Single-residue replacements in a minibinder against a Bacteroidota four-helix bundle

The starting design is a 71-residue helical minibinder that lays its third and fourth helices against the target, a four-helix bundle protein from Bacteroidota (possibly one domain of a larger protein). Every structure and every change in binding described here comes from a computer model rating predicted interfaces, and none is measured.

Target sequence: MSQALKDRTKKFAIDVWYLCSKIPQTREFNNYVNQLLRCSSSVAANYRAAMRAKSNADFIYKLKIVEEEADESQFFLEILEKISSKQDLRLEIERLIKESDELIAIVVASLKTARSKIKD

Starting binder sequence: MEEALREALERRRSPDEVRRLFRDFAREVEDRLTGTDKSLAYIFEEAMDDGNYGVARLLGFAFLDNFEENQ

Predicted structure:
């Protein structure tokens, strides 16, 4: 069963941080790790902001950011999956890719309806 | 129950009435809910707990729309 999505998105960002702490801090990895940390934390922060939205337009705007950052998180996770030689991280990376897919699906469903309710 | 919930959302009925209708409907169709449907229901409850009834209303519609698409 799904938990409160505020907690779930925060856990996603924290889990990404723990994953990244195990990736070598080298020139080859640093840019991907830094970008992944930025976008995964942005997912959680913008979801939290969306739940405090003061208007439907504000809600839609924040959720669009969540969708974009979740998709970008998935992209960098997929890159790390391919370039990391650490087999012990493979399952965790795959789990986080699946989690980002689920977050995207939830946000896309919400946006589809929210846009229809605000459309002029 | 689905029509009653949709009407309550459309008419902007009280948060207590909407929440009750939402829970009654979700319980009735529990066996047919996808993972996304269940997640939308949790988000609806989060918005209700936070007192953000505007967001909750949108999420109630999203739940119904997604449920209908998956039947």
């Amino acid at each position: 069963m799904s938990q409160a999505l505020k907690d779930r998105t925060k856990k996603f960002a924290i889990d990404v941080w723990y994953l990244c702490s195990k990736i070598p801090q080298t020139r080859e990895f640093n840019n991907y790790v830094n970008q992944l940390l930025r976008c995964s934390s942005s997912v959680a922060a913008n979801y939290r902001a969306a739940m405090r939205a003061k208007s439907n337009a504000d809600f839609i705007y924040k959720l669009k950011i969540v969708e974009e950052e979740a998709d970008e998180s998935q992209f960098f996770l997929e890159i790390l999956e391919k370039i990391s030689s650490k087999q012990d991280l493979r399952l965790e990376i795959e789990r986080l890719i699946k989690e980002s897919d689920e977050l995207i699906a939830i946000v896309v469903a919400s946006l589809k309806t929210a846009r229809s309710k605000i459309k002029d | 129950m689905e029509e009653a919930l949709r009407e309550a959302l459309e008419r902007r009925r009280s948060p207590d009435e909407v929440r009750r209708l939402f829970r009654d409907f979700a319980r009735e169709v529990e066996d047919r809910l996808t993972g996304t449907d269940k997640s939308l229901a949790y988000i609806f409850e989060e918005a209700m707990d936070d007192g953000n009834y505007g967001v909750a209303r949108l999420l109630g519609f999203a739940f119904l729309d997604n449920f209908e698409e998956n039947q």

On binder helix 3, Thr36 and Ser39 rest on target Ile106, Tyr42 lies along the target's N-terminus, and Ile43 meets target Leu5 and Met51. Binder Glu46 and Asp50 make polar contacts around target Lys6, and Asn52, in the following loop, hydrogen-bonds to the target backbone. Binder helix 4 covers target Phe59 and the stretch from Lys112 to Lys117. Each design below makes one replacement in the current lead, the best-scoring sequence up to that point, and is compared with it.

Design 1. Asp37→Ala, on binder helix 3, is predicted to be beneficial. Neither side chain keeps a steady contact with the target, so the interface does not explain the gain. Alanine favors helix formation more than aspartate does, which may steady this part of the binder. The design becomes the current lead.

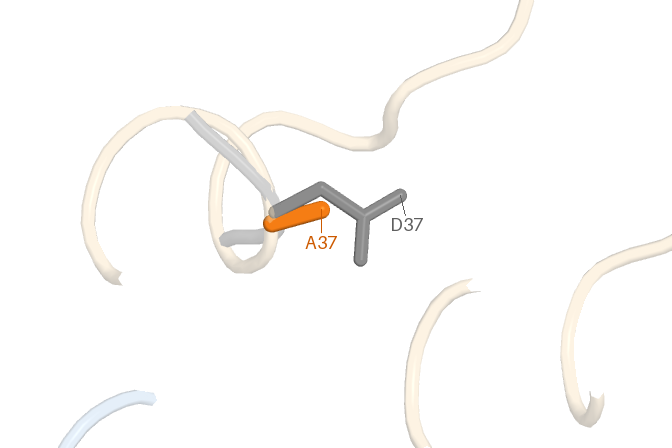
Asp37→Ala, with the old side chain in gray and the new one in orange; target residues, blue in these close-ups, are too distant to be drawn here. Dashes in these pictures mark polar contacts in a single prediction; a bond that most other predictions lack is treated as absent in the text.

Design 2. With Leu40→Lys, computed binding goes down sharply. Leu40, on helix 3, only grazes target Ile106, Ala109 and Ser110, yet with lysine there the model finds no reliable placement for the binder. That patch is largely nonpolar and offers no acidic partner, so a likely cause is the cost of shielding a charge from water. Leucine stays.

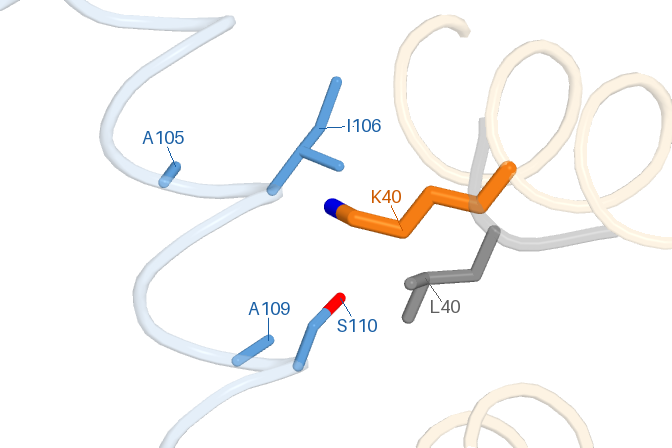
Leu40→Lys, laid onto the earlier design's pose, beside target Ala105, Ile106, Ala109 and Ser110.

Design 3. Tyr42→Gln is predicted to be neutral. In the current lead, the helix 3 tyrosine lies against target Gln3, whereas glutamine touches the neighboring Ser2 and Ala4. These residues belong to the loop at the target's N-terminus, which seems able to accept either an aromatic ring or a flexible polar chain. The replacement is not carried forward.

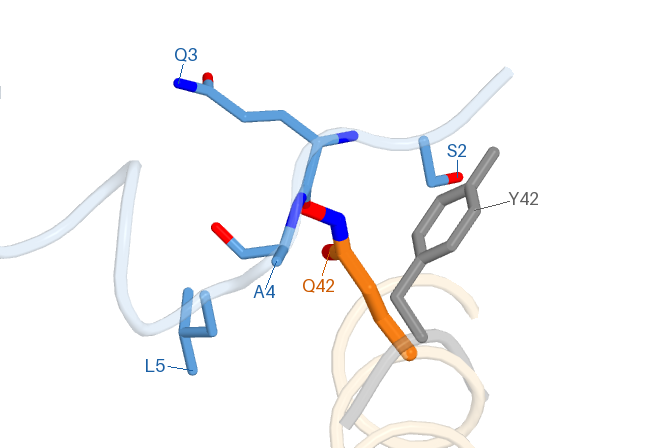
Tyr42→Gln beside target Ser2, Gln3, Ala4 and Leu5.

Design 4. Glu46→Leu is far inferior by the score. The helix 3 glutamate sits against target Ala4 and Lys6 and hydrogen-bonds to Tyr47 and to the backbone of Leu5 and Lys6. A carboxylate suits this spot, because backbone NH groups at the start of a helix lack partners within that helix. A leucine side chain cannot accept hydrogen bonds, which probably explains why the variant has no well-defined binding mode. Glu46 is retained.

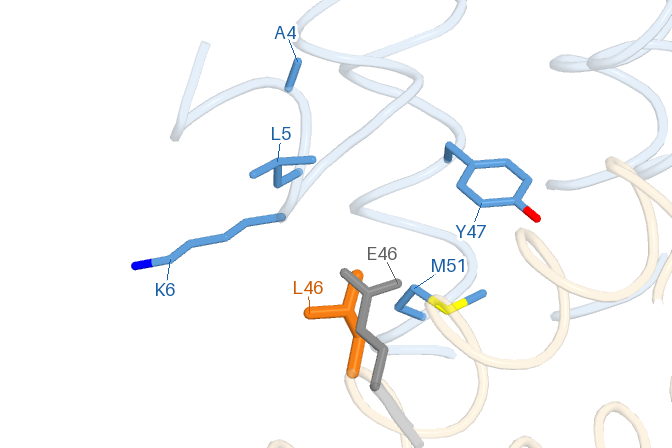
Glu46→Leu near target Ala4, Leu5, Lys6, Tyr47 and Met51.

Design 5. Ile43→Leu, also on helix 3, is predicted to be strongly deleterious. Isoleucine packs against target Leu5 and Met51, while leucine gives up both and touches Tyr47 instead. The two side chains are isomers of similar hydrophobicity, so the loss points to shape. Moving the branch one carbon outward appears to spoil the fit in this nonpolar site, and the current lead stands.

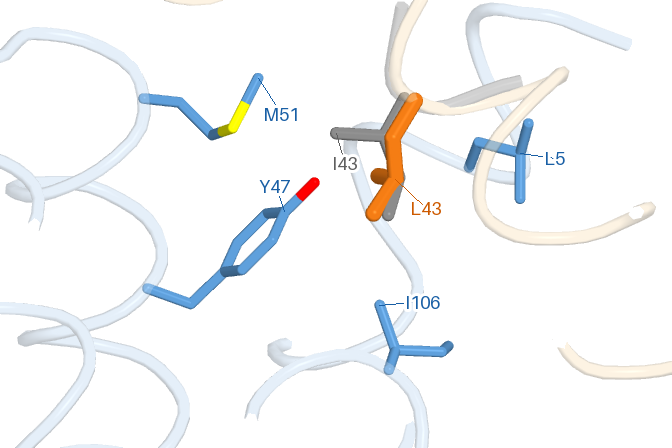
Ile43→Leu among target Leu5, Tyr47, Met51 and Ile106.

Design 6. Asn52→Asp sends computed binding steeply down. From the loop between binder helices 3 and 4, asparagine hydrogen-bonds to the backbone of target Met51 and Ala53; with aspartate, the complex is no longer predicted with confidence. Aspartate has nearly the same shape but lacks the amide NH2. A plausible reading is that backbone carbonyls at the end of this target helix need a donor and repel a carboxylate. Asparagine is kept.

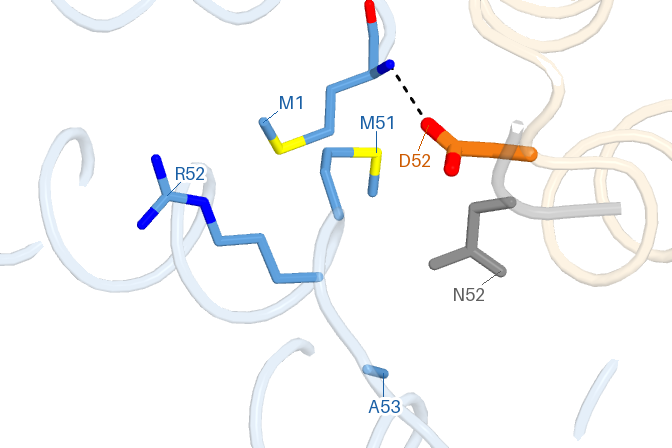
Asn52→Asp near target Met1, Met51, Arg52 and Ala53.

Design 7. For Glu46→Lys, the predicted effect is severely deleterious. The glutamate's hydrogen bonds to target Tyr47 and the Leu5 and Lys6 backbone give way to an uncertain pose. Lysine is polar, but it donates hydrogen bonds where glutamate accepts them, and it would bring a positive charge close to target Lys6. Together with the leucine result, this suggests that the site needs an acceptor, and the replacement is dropped.

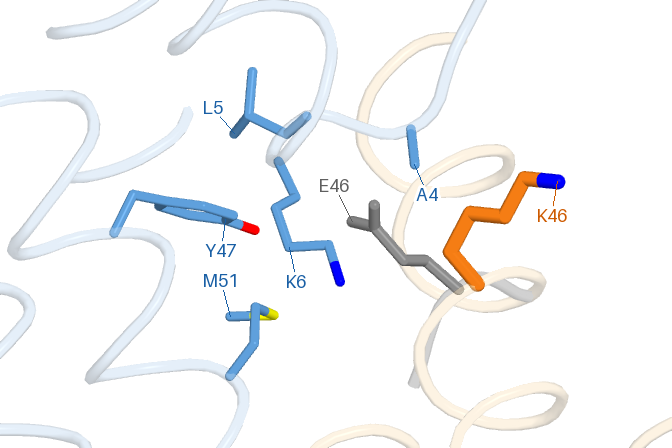
Glu46→Lys near target Ala4, Leu5, Lys6, Tyr47 and Met51.

Design 8. The Leu40→Asn variant scores far below the current lead and is set aside. Leucine's light contact with target Ile106, Ala109 and Ser110 is again followed by a complex that the model cannot settle. Asparagine is uncharged and close to leucine in size, so charge alone cannot account for the sensitivity here. The position seems to need a nonpolar side chain, whether for the target or for the binder's own packing.

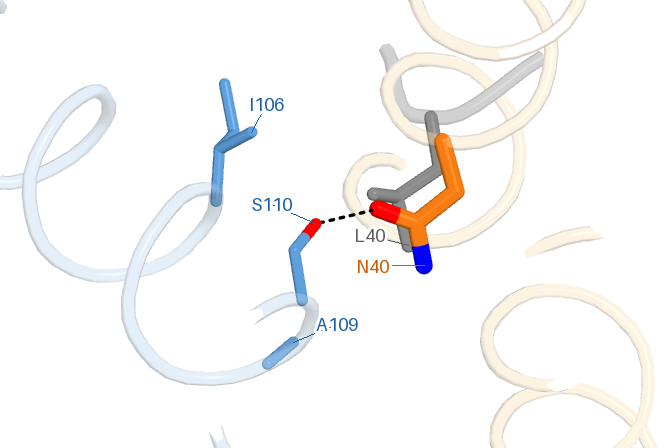
Leu40→Asn facing target Ile106, Ala109 and Ser110.

Design 9. Computed binding also goes down heavily with Leu40→Asp. No dependable pose emerges once a carboxylate replaces the leucine beside target Ile106, Ala109 and Ser110. Positive, neutral polar and negative side chains thus fare alike, consistent with a site that cannot repay them for lost contact with water. The current lead is unchanged.

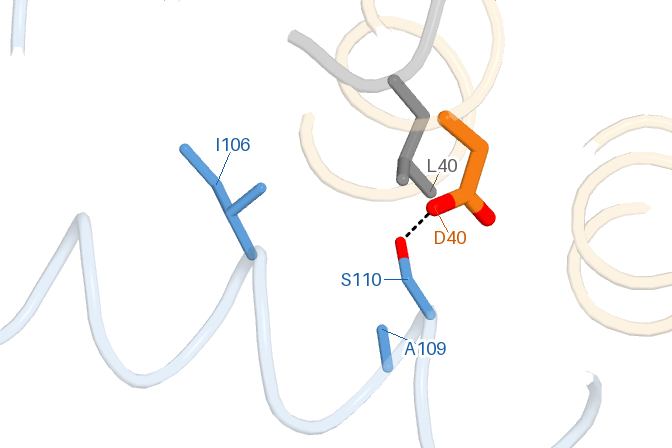
Leu40→Asp facing target Ile106, Ala109 and Ser110.

Design 10. Ile43→Met is far superior by the score. Isoleucine contacts target Leu5 and Met51, whereas methionine holds Leu5 and reaches Tyr47, with Met51 no longer a steady partner. Leucine also reached Tyr47, but lost Leu5. The longer, unbranched methionine can presumably bend to span both, which neither branched side chain does. This design becomes the current lead, carrying Asp37→Ala/Ile43→Met.

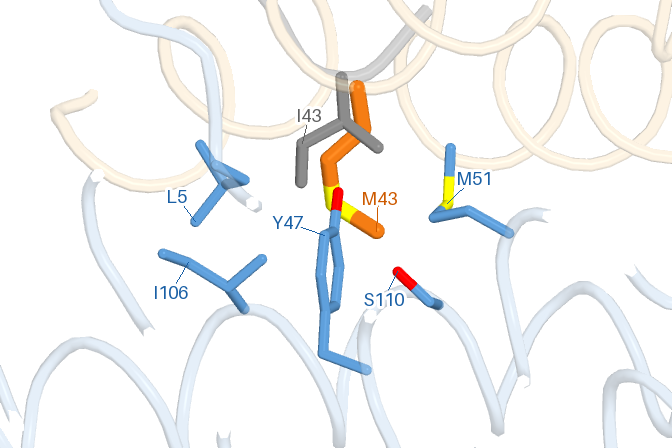
Ile43→Met among target Leu5, Tyr47, Met51, Ile106 and Ser110.

Design 11. Ser39→Thr is predicted to be deleterious. In the current lead, this helix 3 serine hydrogen-bonds to target Arg8 and rests on Ile106. Threonine keeps both interactions and adds contact with Leu5, while binder Met43 gains contact with Ile106. The added contacts do not explain the decline; the extra methyl group may crowd a place where the two proteins approach closely. Threonine is not adopted.

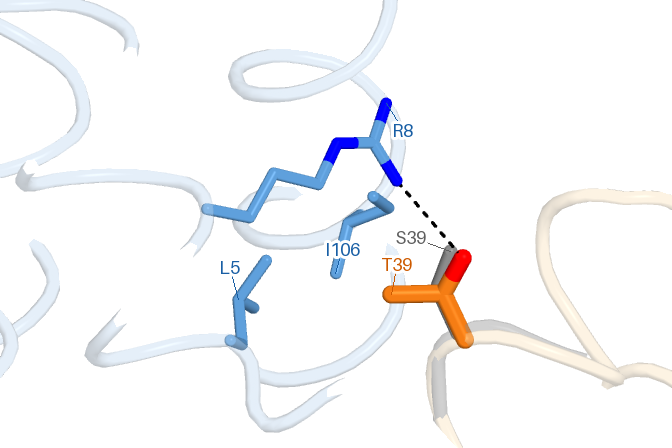
Ser39→Thr beside target Leu5, Arg8 and Ile106.

Design 12. Computed binding holds about level with Leu40→Ile. Isoleucine brushes target Ile106, Ala109 and Ser110 just as leucine does. On binder helix 4, Asp65 gains packing against target Thr113, and Glu69 loses its salt bridge to target Lys112. The result supports the inference that position 40 needs an aliphatic side chain, and its branching seems to matter less than at position 43. The current lead keeps leucine.

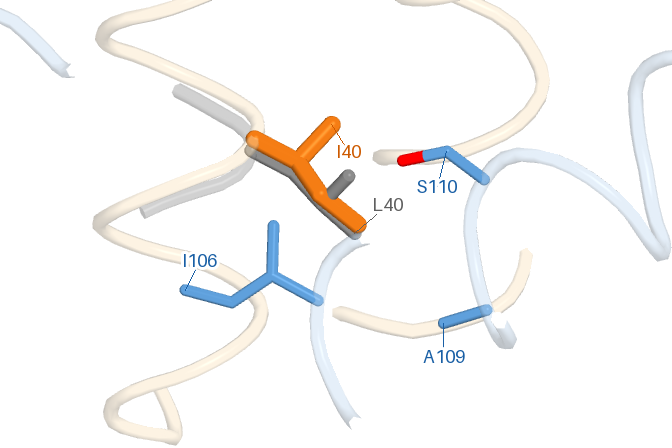
Leu40→Ile facing target Ile106, Ala109 and Ser110.

Design 13. With Ser39→Gly, computed binding goes up. Glycine gives up the hydrogen bond to target Arg8 and has only glancing contact with Leu5 and Ile106. Its neighbors engage more fully, however: binder Leu40 now packs against target Ala109 and Ser110, and binder Met43 against target Met51. Since threonine scores below serine and glycine above it, a smaller residue probably lets helix 3 sit closer to the target. The current lead now carries Asp37→Ala/Ser39→Gly/Ile43→Met.

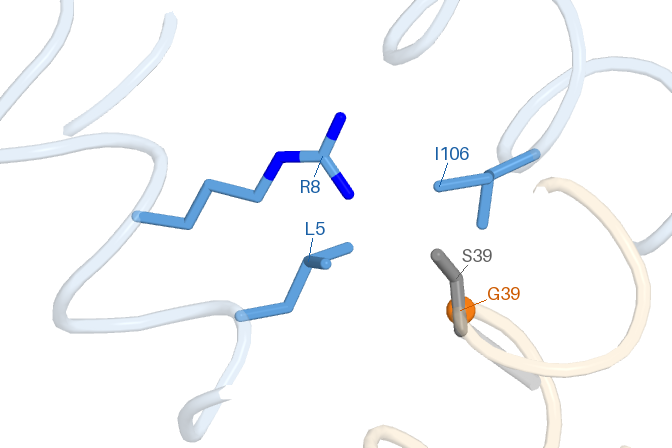
Ser39→Gly beside target Leu5, Arg8 and Ile106.

Design 14. Ala47→Ile, on helix 3, proves markedly inferior by the score. Alanine only just reaches target Met51, and isoleucine packs firmly against it, but the surrounding interface shifts. Binder Met43 trades target Met51 for Phe59, Leu40 loses target Ala109, and Arg6 moves away from the like-charged target Lys117. Binder Tyr42 gains contact with target Met1, and the Val55 backbone hydrogen-bonds to target Asn56. The bulkier side chain seems to push the binder into a poorer fit despite these gains, and alanine remains.

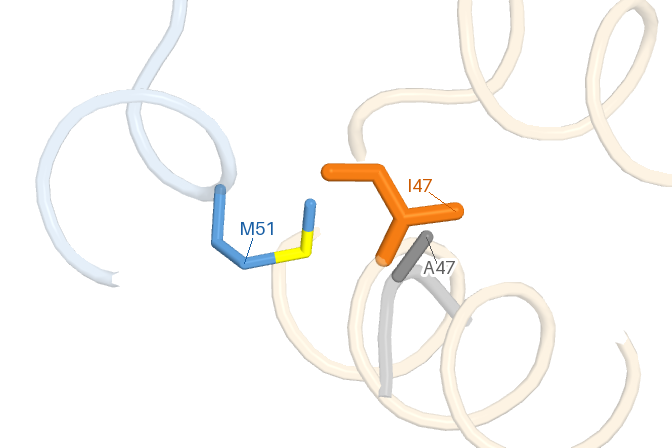
Ala47→Ile next to target Met51.

Design 15. The predicted effect of Asp50→Tyr is neutral. This helix 3 aspartate forms a salt bridge with target Lys6 in the starting design but has no lasting target contact in the current lead. Tyrosine lies against target Met51, while binder Met43 loses its packing on that residue and Asn52 loses its hydrogen bond to the Met51 backbone. The new contact apparently just offsets those it displaces, and the current lead stays as it is.

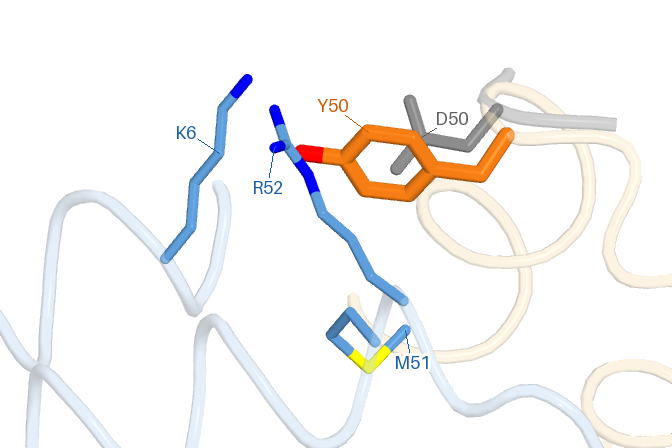
Asp50→Tyr near target Lys6, Met51 and Arg52.

Design 16. Leu40→Phe is predicted to be highly deleterious and is not kept. Leucine by now packs against target Ile106, Ala109 and Ser110, and with phenylalanine the model cannot place the binder with confidence. Hydrophobicity alone is therefore not enough. The rigid ring is probably too large for a space that accommodates leucine and, in an earlier lead, isoleucine.

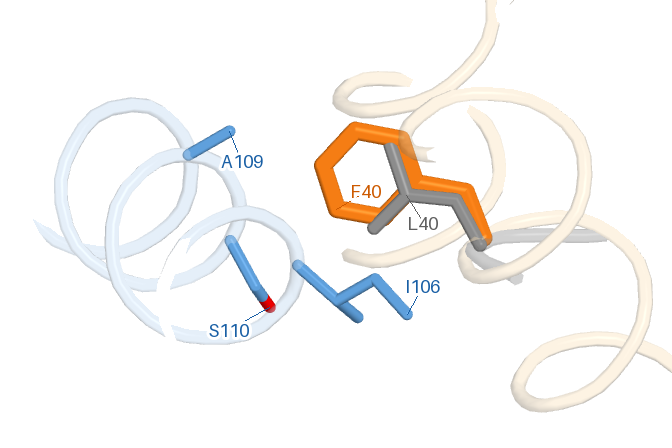
Leu40→Phe facing target Ile106, Ala109 and Ser110.

The best design overall is design 13, Asp37→Ala/Ser39→Gly/Ile43→Met. Its computed binding is far better than that of the starting design, and its interface is predicted with confidence.

Final binder sequence: MEEALREALERRRSPDEVRRLFRDFAREVEDRLTGTAKGLAYMFEEAMDDGNYGVARLLGFAFLDNFEENQ

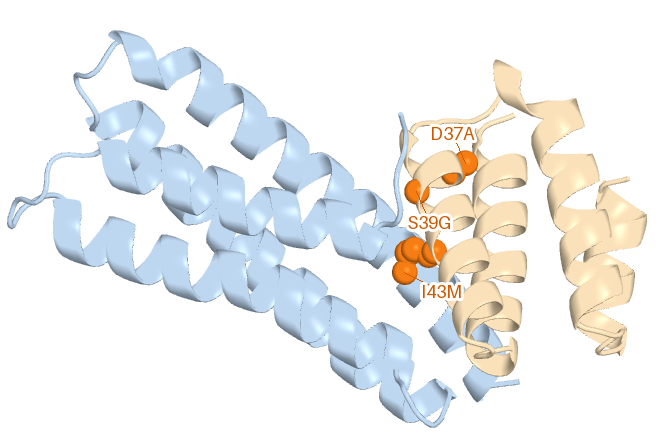
The whole final complex, with the target in pale blue, the binder in pale orange and the side chains that differ from the start as orange spheres.

Against this target, the predictions favor a closely seated helix 3 with well-fitted nonpolar side chains. Binder position 43 does best with a flexible methionine, which in the final complex contacts target Leu5, Tyr47, Met51 and Leu63. Position 40 calls for leucine or isoleucine against target Ile106, Ala109 and Ser110. Small residues are preferred nearby, glycine at 39 and alanine at 47, and alanine is favored over aspartate at 37, away from the target. Polar anchoring comes from an acceptor, Glu46, at target Tyr47 and the Leu5 and Lys6 backbone, and from an amide, Asn52, at the target Met51 and Ala53 backbone. Positions 42 and 50 each tolerate the one replacement tried. Helix 4 contributes nonpolar packing around target Phe59 and polar contacts with Thr113 and Lys112, but its preferences are untested. The predictions disfavor polar, charged or aromatic residues at 40, leucine at 43, added bulk at 39 or 47, loss of the carboxylate at 46, and an acid at 52.